A binder that meets aromatic and aliphatic side chains interspersed with polar groups and exposed backbone has to bury the first kind without leaving the second short of hydrogen bonds. This was the problem posed by a site made of helices, short strands and both chain ends of an SprT-like domain-containing protein from Parachlamydiales.

Target sequence: MTFGLFHDPLKLIKINRMLDSNYFPYYFVSFVVYHEMLHYVCPTYVDEKGQKHIHSKAFKEKEKQFKHYKMAQQWIKDNQNYLFNSSYSCI

Starting nanobody: DVQLQASGGGSVQAGGSLRLSCVASQNISSYSNVGWYRQVPGSQRERVALILFGTPLYAGSVEGRFTISRDNAKNSIYLQMNNLKPEDSAVYYCRADDYRPYWGQGTQVTVSS

The predicted pose of the binder on its target:
């Protein structure tokens, strides 16, 4: 299970309750929410070849515009040992 | 449902290299958590390398030797394994996680001294 999910049919963002923990900094949790909101703002499309584009160019550009994008990415890198050794696999 | 097909395993001498491939049956570019796991008989499956929100992460034992990558156009995830050691011998499984986790069937890697 991921940290979050966008459910397109219901326009619903689901956030894993594991993120309700003092271990996760606010800018990481905010990044997860922002990432899922981008699925609403930059909807999936199917190109002429029938390929599905979920993380479009516009999506990727907006993702990097998140106020704390670099901090969130750096936090993930700095905490890889915790993420690897935790039982956070939420399923 | 997504089926994952792992390949590229084999036997190699210590210091050698292997490249693992995992091909998905459908587009997995939306999956924010994809990666490689390994298991030695009698032990729990362990994380080896992940791409989490586009950031590659590695277990300490493989950092600097292994490189994870993905090619969304080919619906594929790769693990380049360099400077292999006997302790790297295991069955390697790819995983892609969205609503629920999907696992590949595994590919055997055997590293001899």

Every structure and outcome here reflects how a computational model saw the interface, and none was measured in a laboratory. Numbering runs sequentially along each chain, not by an antibody scheme, and all substitutions were in the binder.

At the outset, the binder's CDR2 loop laid Leu52 and Phe53 against target Phe3 and Ile76, while binder Leu50, Leu57 and Ala59 gathered around target Phe84. Framework Arg47 and CDR3 Asp97 hydrogen-bonded to backbone near opposite ends of the target chain.

Trial 1 changed threonine 55 to valine in CDR2, and computed binding went up. The threonine had hydrogen-bonded to target Gln73 and touched target Ile76. Valine, similar in shape but with a methyl replacing the hydroxyl, gave up the bond and rested against target Gln73, Ile76 and Lys77. Nonpolar contact with this helix was apparently worth more than the hydrogen bond. The variant became the current lead.

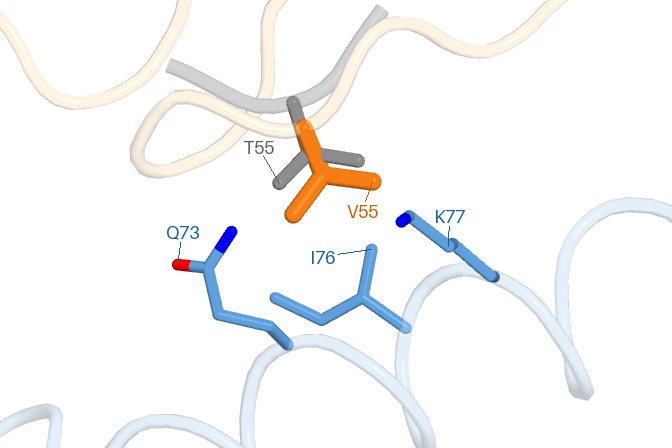
Threonine 55 to valine, with the old side chain in gray, the new one in orange, and target Gln73, Ile76 and Lys77 in blue. Here and below, any dashes link polar atoms that lie close in one sampled model; the discussion ignores those that don't recur across predictions.

Trial 2 combined serine 32 to histidine, tyrosine 58 to glutamine, arginine 95 to serine and tyrosine 99 to aspartate. Predicted binding was essentially unchanged, and the set was not kept. In CDR1, residue 32 exchanged target His35 for target His55 and Cys90. Both altered CDR3 residues lost touch with the target, and binder Tyr37 and Arg47 lost their bonds to the backbone of target Ile91. Gains may have offset losses.

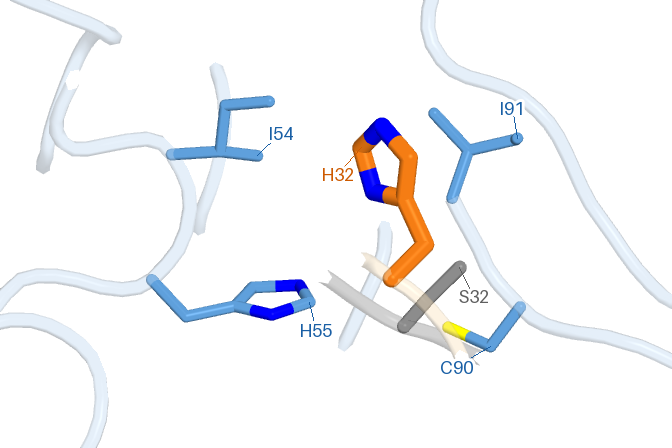
Serine 32 to histidine near target Ile54, His55, Cys90 and Ile91, with the old binder superposed on the new pose.

In trial 3, tyrosine 58 to phenylalanine was predicted to be harmless but offered no gain, so the current lead stayed. This CDR2 residue bonded to target Gln80 through its own backbone in both versions, which probably made the ring hydroxyl dispensable.

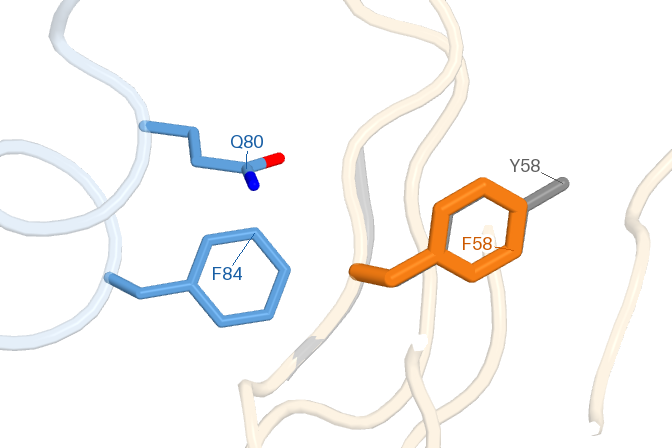
Tyrosine 58 to phenylalanine beside target Gln80 and Phe84.

Trial 4 brought together asparagine 27 to serine, serine 30 to leucine, phenylalanine 53 to tyrosine and tyrosine 58 to valine. Predicted binding was improved, and all four entered the current lead. In CDR1, residue 27 let go of target His53, while residue 30 left target His35 and Phe59 to lie on target Ile54, its backbone bonding to target His55. Binder Tyr53 stayed among target Phe3, Phe31, His35 and Ile76, though it lost target Val32, and binder Val58 preserved the backbone bond to target Gln80. The leucine's hydrophobic contact may have contributed, but no substitution could be credited individually.

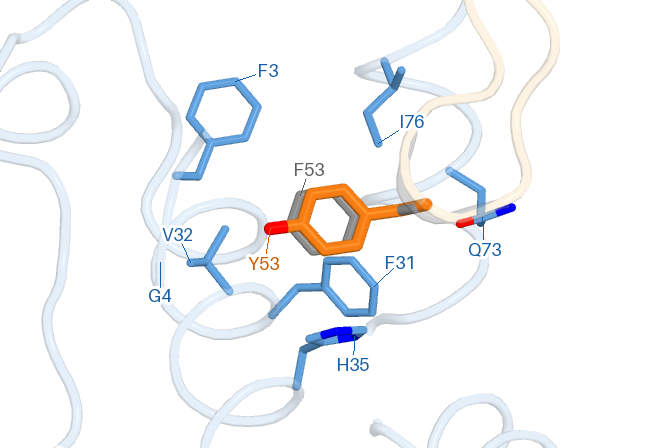
Phenylalanine 53 to tyrosine among target Phe3, Phe31, Val32, His35 and Ile76.

With arginine 95 to glutamine in trial 5, computed binding went down and the arginine was retained. From CDR3 it had only grazed target Ser89, Cys90 and Ile91, and glutamine made no lasting contact. Binder Asn33 also lost its bonds to target Thr2 and Cys90, turning to the backbone of target Met1. The long, cationic side chain may have helped to organize the target's chain ends, although its removal had been tolerated among the other changes of trial 2.

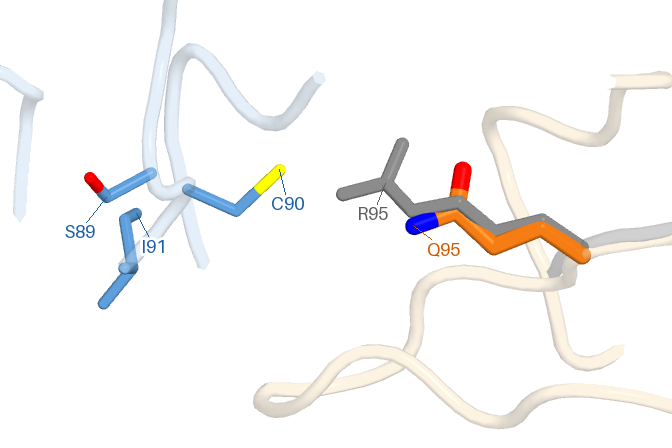
Arginine 95 to glutamine near target Ser89, Cys90 and Ile91.

Trial 6 introduced glutamine 26 to methionine, leucine 52 to isoleucine, glycine 54 to leucine and arginine 100 to glutamine. Predicted binding was greatly reduced, and none was carried forward. Binder Met26 reached target Ile54 and binder Leu54 reached target Tyr69, while residue 100 remained peripheral. However, binder Ile52 lost the leucine's contact with target Phe3, and the nanobody shifted, taking its Leu30 off target Ile54. Altered branching and added bulk in CDR2 may have spoiled the fit.

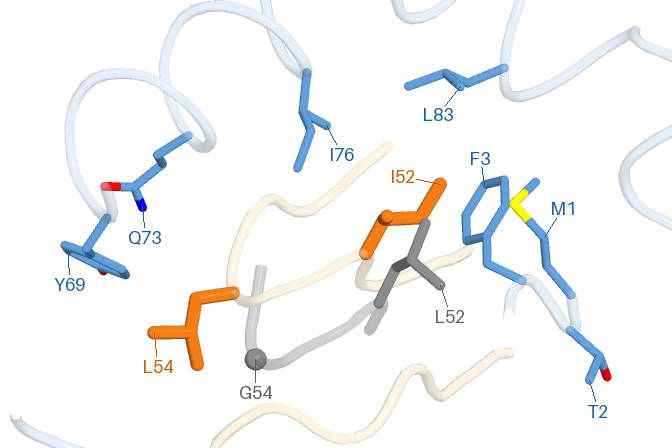
Leucine 52 to isoleucine and glycine 54 to leucine, with target Met1, Phe3, Tyr69, Ile76 and Leu83.

Leucine 57 to asparagine, in trial 7, left predicted binding about the same and was not adopted. The CDR2 leucine had touched target Ile76, Lys77, Gln80 and Phe84. Asparagine, of similar size, stayed against target Phe84 and hydrogen-bonded to the backbone of target Ile76, which plausibly made up for the lost packing.

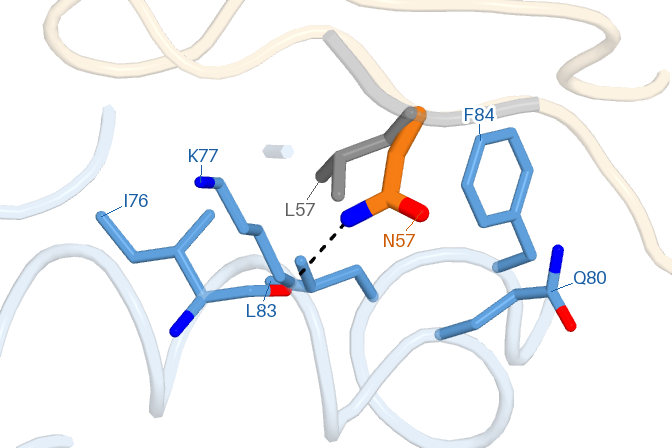
Leucine 57 to asparagine with target Ile76, Lys77, Gln80 and Phe84.

Trial 8 changed leucine 52 to tryptophan, tyrosine 53 to asparagine, valine 55 to aspartate and valine 58 to methionine. Computed binding went down steeply, and the current lead stood. The variant could not be placed reliably on the target, so its contacts were unknown. Enlarging one side chain, removing an aromatic ring and adding a charge, all facing the nonpolar patch around target Ile76, was probably more than CDR2 could accommodate.

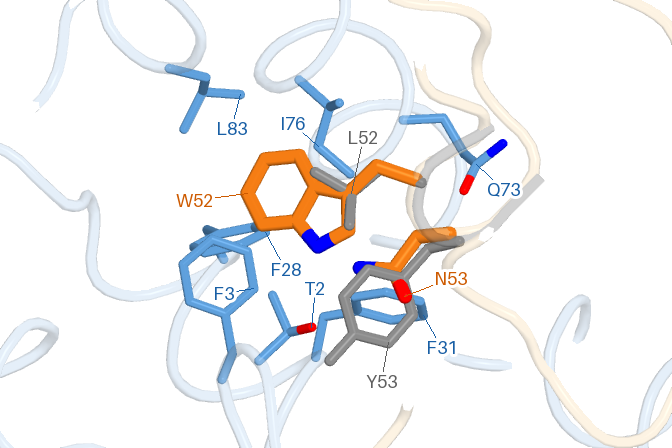
Tyrosine 53 to asparagine and leucine 52 to tryptophan, superposed on the earlier design's pose near target Phe3, Phe31 and Ile76.

In trial 9, glycine 54 to histidine was predicted to be harmful and was set aside. Glycine had merely brushed target Gln73, whereas histidine gained a hydrogen bond to target Glu63. Binder Asn33 lost its packing against target Thr2, but the contacts offered no clear explanation. With leucine also present here in trial 6, one reading was that this part of CDR2 preferred glycine's small size or flexibility.

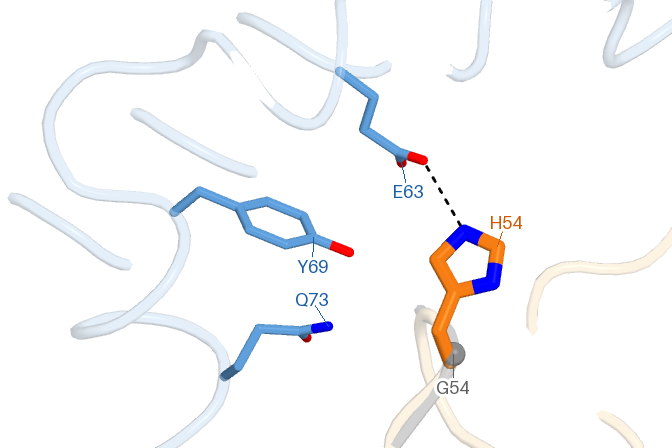
Glycine 54 to histidine near target Glu63, Tyr69 and Gln73.

Trial 10 changed leucine 30 to isoleucine, and computed binding held roughly level, so leucine stayed. Both isomers lay against target Ile54, although the backbone bond to target His55 disappeared. This contact seemed indifferent to where the side chain branched.

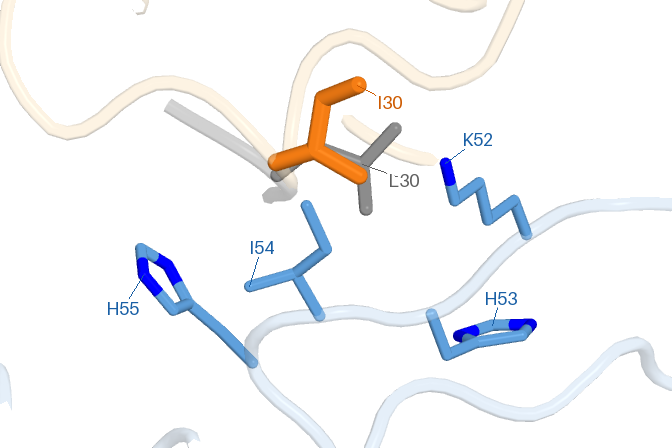
Leucine 30 to isoleucine beside target Lys52, His53, Ile54 and His55.

Serine 29 to glutamine, in trial 11, was predicted to be helpful and joined the current lead. Serine had bonded to target His55 through its backbone. The longer glutamine both touched and hydrogen-bonded to target Ser56, and binder Tyr53 gained contact with target Val32. The amide's reach probably gave CDR1 a better polar anchor.

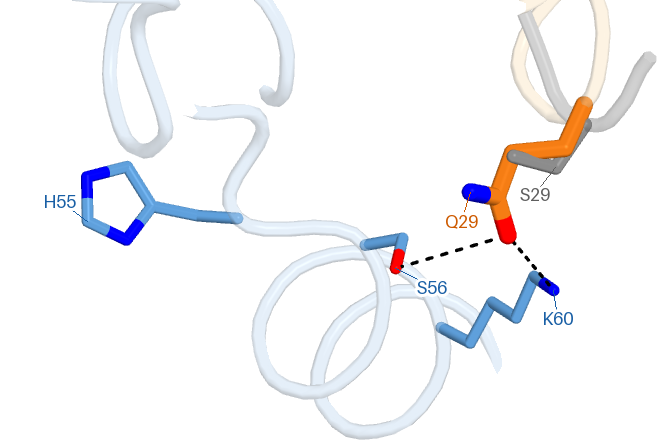
Serine 29 to glutamine with target His55, Ser56 and Lys60.

Trial 12 changed leucine 57 to arginine, which sharply reduced predicted binding and was dropped. Arginine still touched target Gln80 and Phe84 and bonded to target Asn81, but it lost target Ile76, which both leucine and asparagine had engaged. The nanobody moved, breaking CDR1 bonds to target Ser56 and Thr2. Since asparagine had been tolerated, length or charge was a likelier cause than polarity alone.

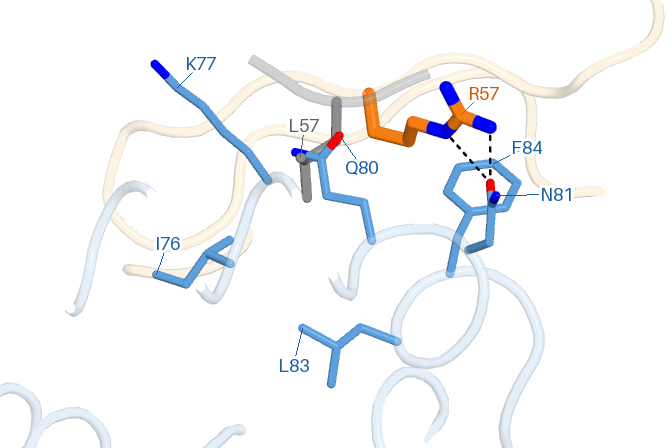
Leucine 57 to arginine among target Ile76, Gln80, Asn81 and Phe84.

When trial 13 changed tyrosine 99 to valine, computed binding went down, and tyrosine was kept. The CDR3 backbone still paired with that of target Met1, but valine no longer reached target Leu5, and binder Gln29 lost its bond to target Ser56. The ring's packing may have mattered in this lead, though aspartate had forfeited it without net cost in the combination of trial 2.

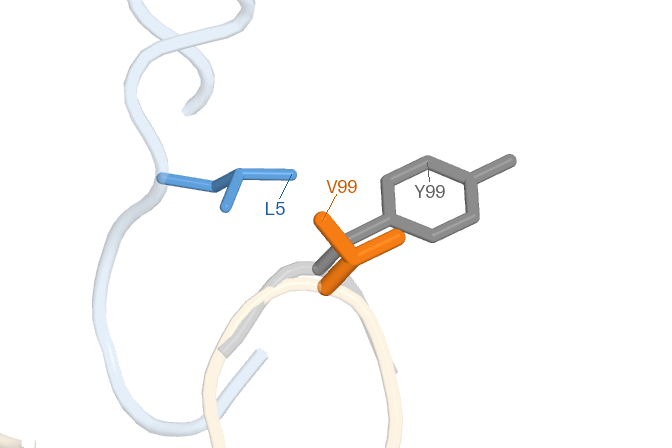
Tyrosine 99 to valine beside target Leu5.

In trial 14, serine 27 to isoleucine reduced predicted binding and was not retained. Serine had only skimmed target Ile54, while isoleucine settled against target His53. Binder Gln29 again lost its bond to target Ser56, suggesting that the new contact drew CDR1 out of a more useful arrangement.

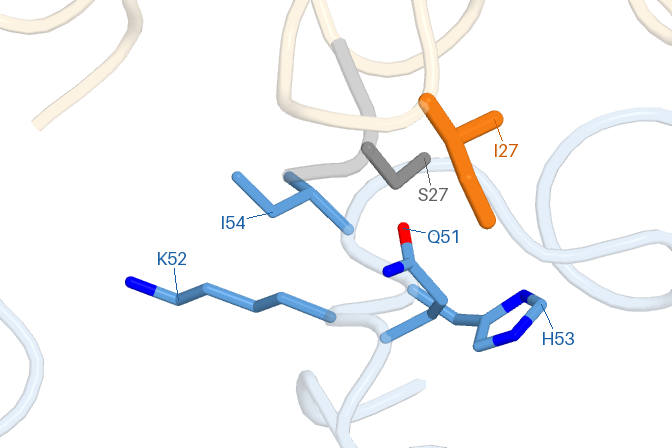
Serine 27 to isoleucine near target Gln51, Lys52, His53 and Ile54.

Trial 15 combined asparagine 33 to leucine, valine 55 to histidine, valine 58 to leucine and aspartate 98 to tyrosine. The set was predicted to be very harmful and was discarded. Binder Leu33 still touched target Thr2 but lacked the amide to bond with it, and binder His55 bonded to target Gln73 but lost target Lys77. Binder residues 58 and 98 lost their backbone bonds to target Gln80 and Met1, respectively. With losses in all three CDRs, no single cause could be assigned.

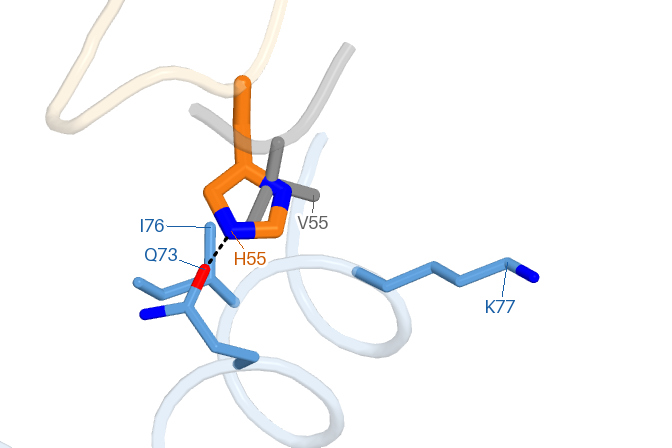
Valine 55 to histidine with target Gln73, Ile76 and Lys77.

Trial 16 changed arginine 95 to threonine, and predicted binding was greatly reduced, leaving the current lead in place. Threonine lost the light contacts with the target's C-terminal residues, the nanobody shifted, and bonds from binder Tyr37 to target Ile91 and from binder Gln29 to target Ser56 broke. As with glutamine, this suggested an indirect supporting role for arginine, one that the different sequence of trial 2 may have masked.

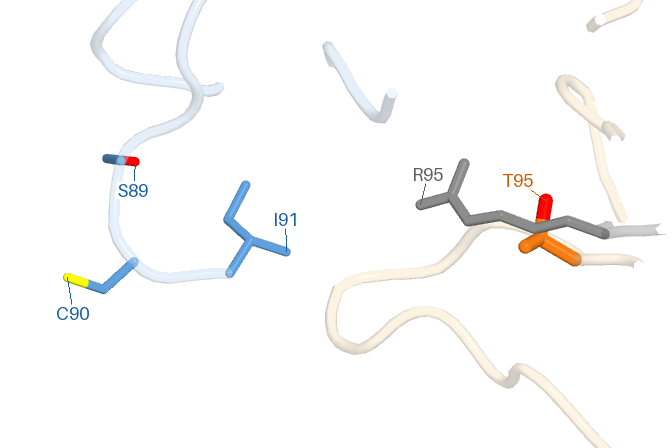
Arginine 95 to threonine near target Ser89, Cys90 and Ile91.

The best design overall came from trial 11, with predicted binding greatly improved over the start. It carried Ser27, Gln29, Leu30, Tyr53, Val55 and Val58 as its substitutions.

Final sequence: DVQLQASGGGSVQAGGSLRLSCVASQSIQLYSNVGWYRQVPGSQRERVALILYGVPLVAGSVEGRFTISRDNAKNSIYLQMNNLKPEDSAVYYCRADDYRPYWGQGTQVTVSS

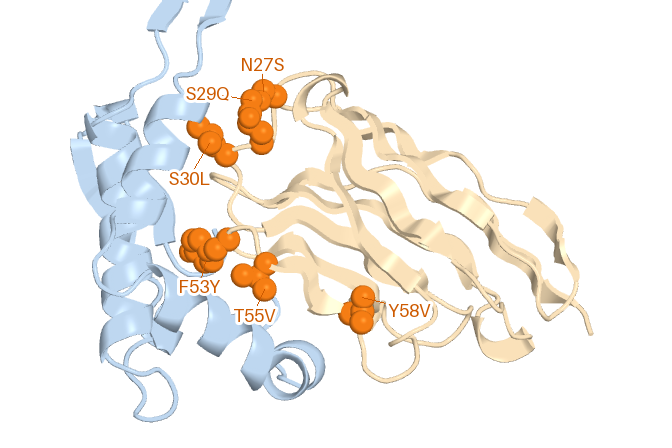
The final complex, with the target in pale blue, the binder in pale orange and the side chains that differ from the start as orange spheres.

The predictions favored a binder built around a largely hydrophobic CDR2. This meant leucine at 52 and an aromatic ring at 53 against target Phe3 and Ile76, compact nonpolar valine at 55, and a medium-sized neutral residue at 57 beside target Phe84. Position 58 acted through its backbone and allowed some variety. In CDR1 they favored glutamine at 29 to reach target Ser56, with leucine or isoleucine at 30 on target Ile54. Polar binder residues Asn33, Tyr37, Arg47 and Asp97 held the target's chain ends, and binder Arg95 and Tyr99 were best retained. The predictions argued against bulk at binder position 54, isoleucine at 27, arginine at 57 and wholesale replacement of the CDR2 core, even where a substitution made a new contact of its own.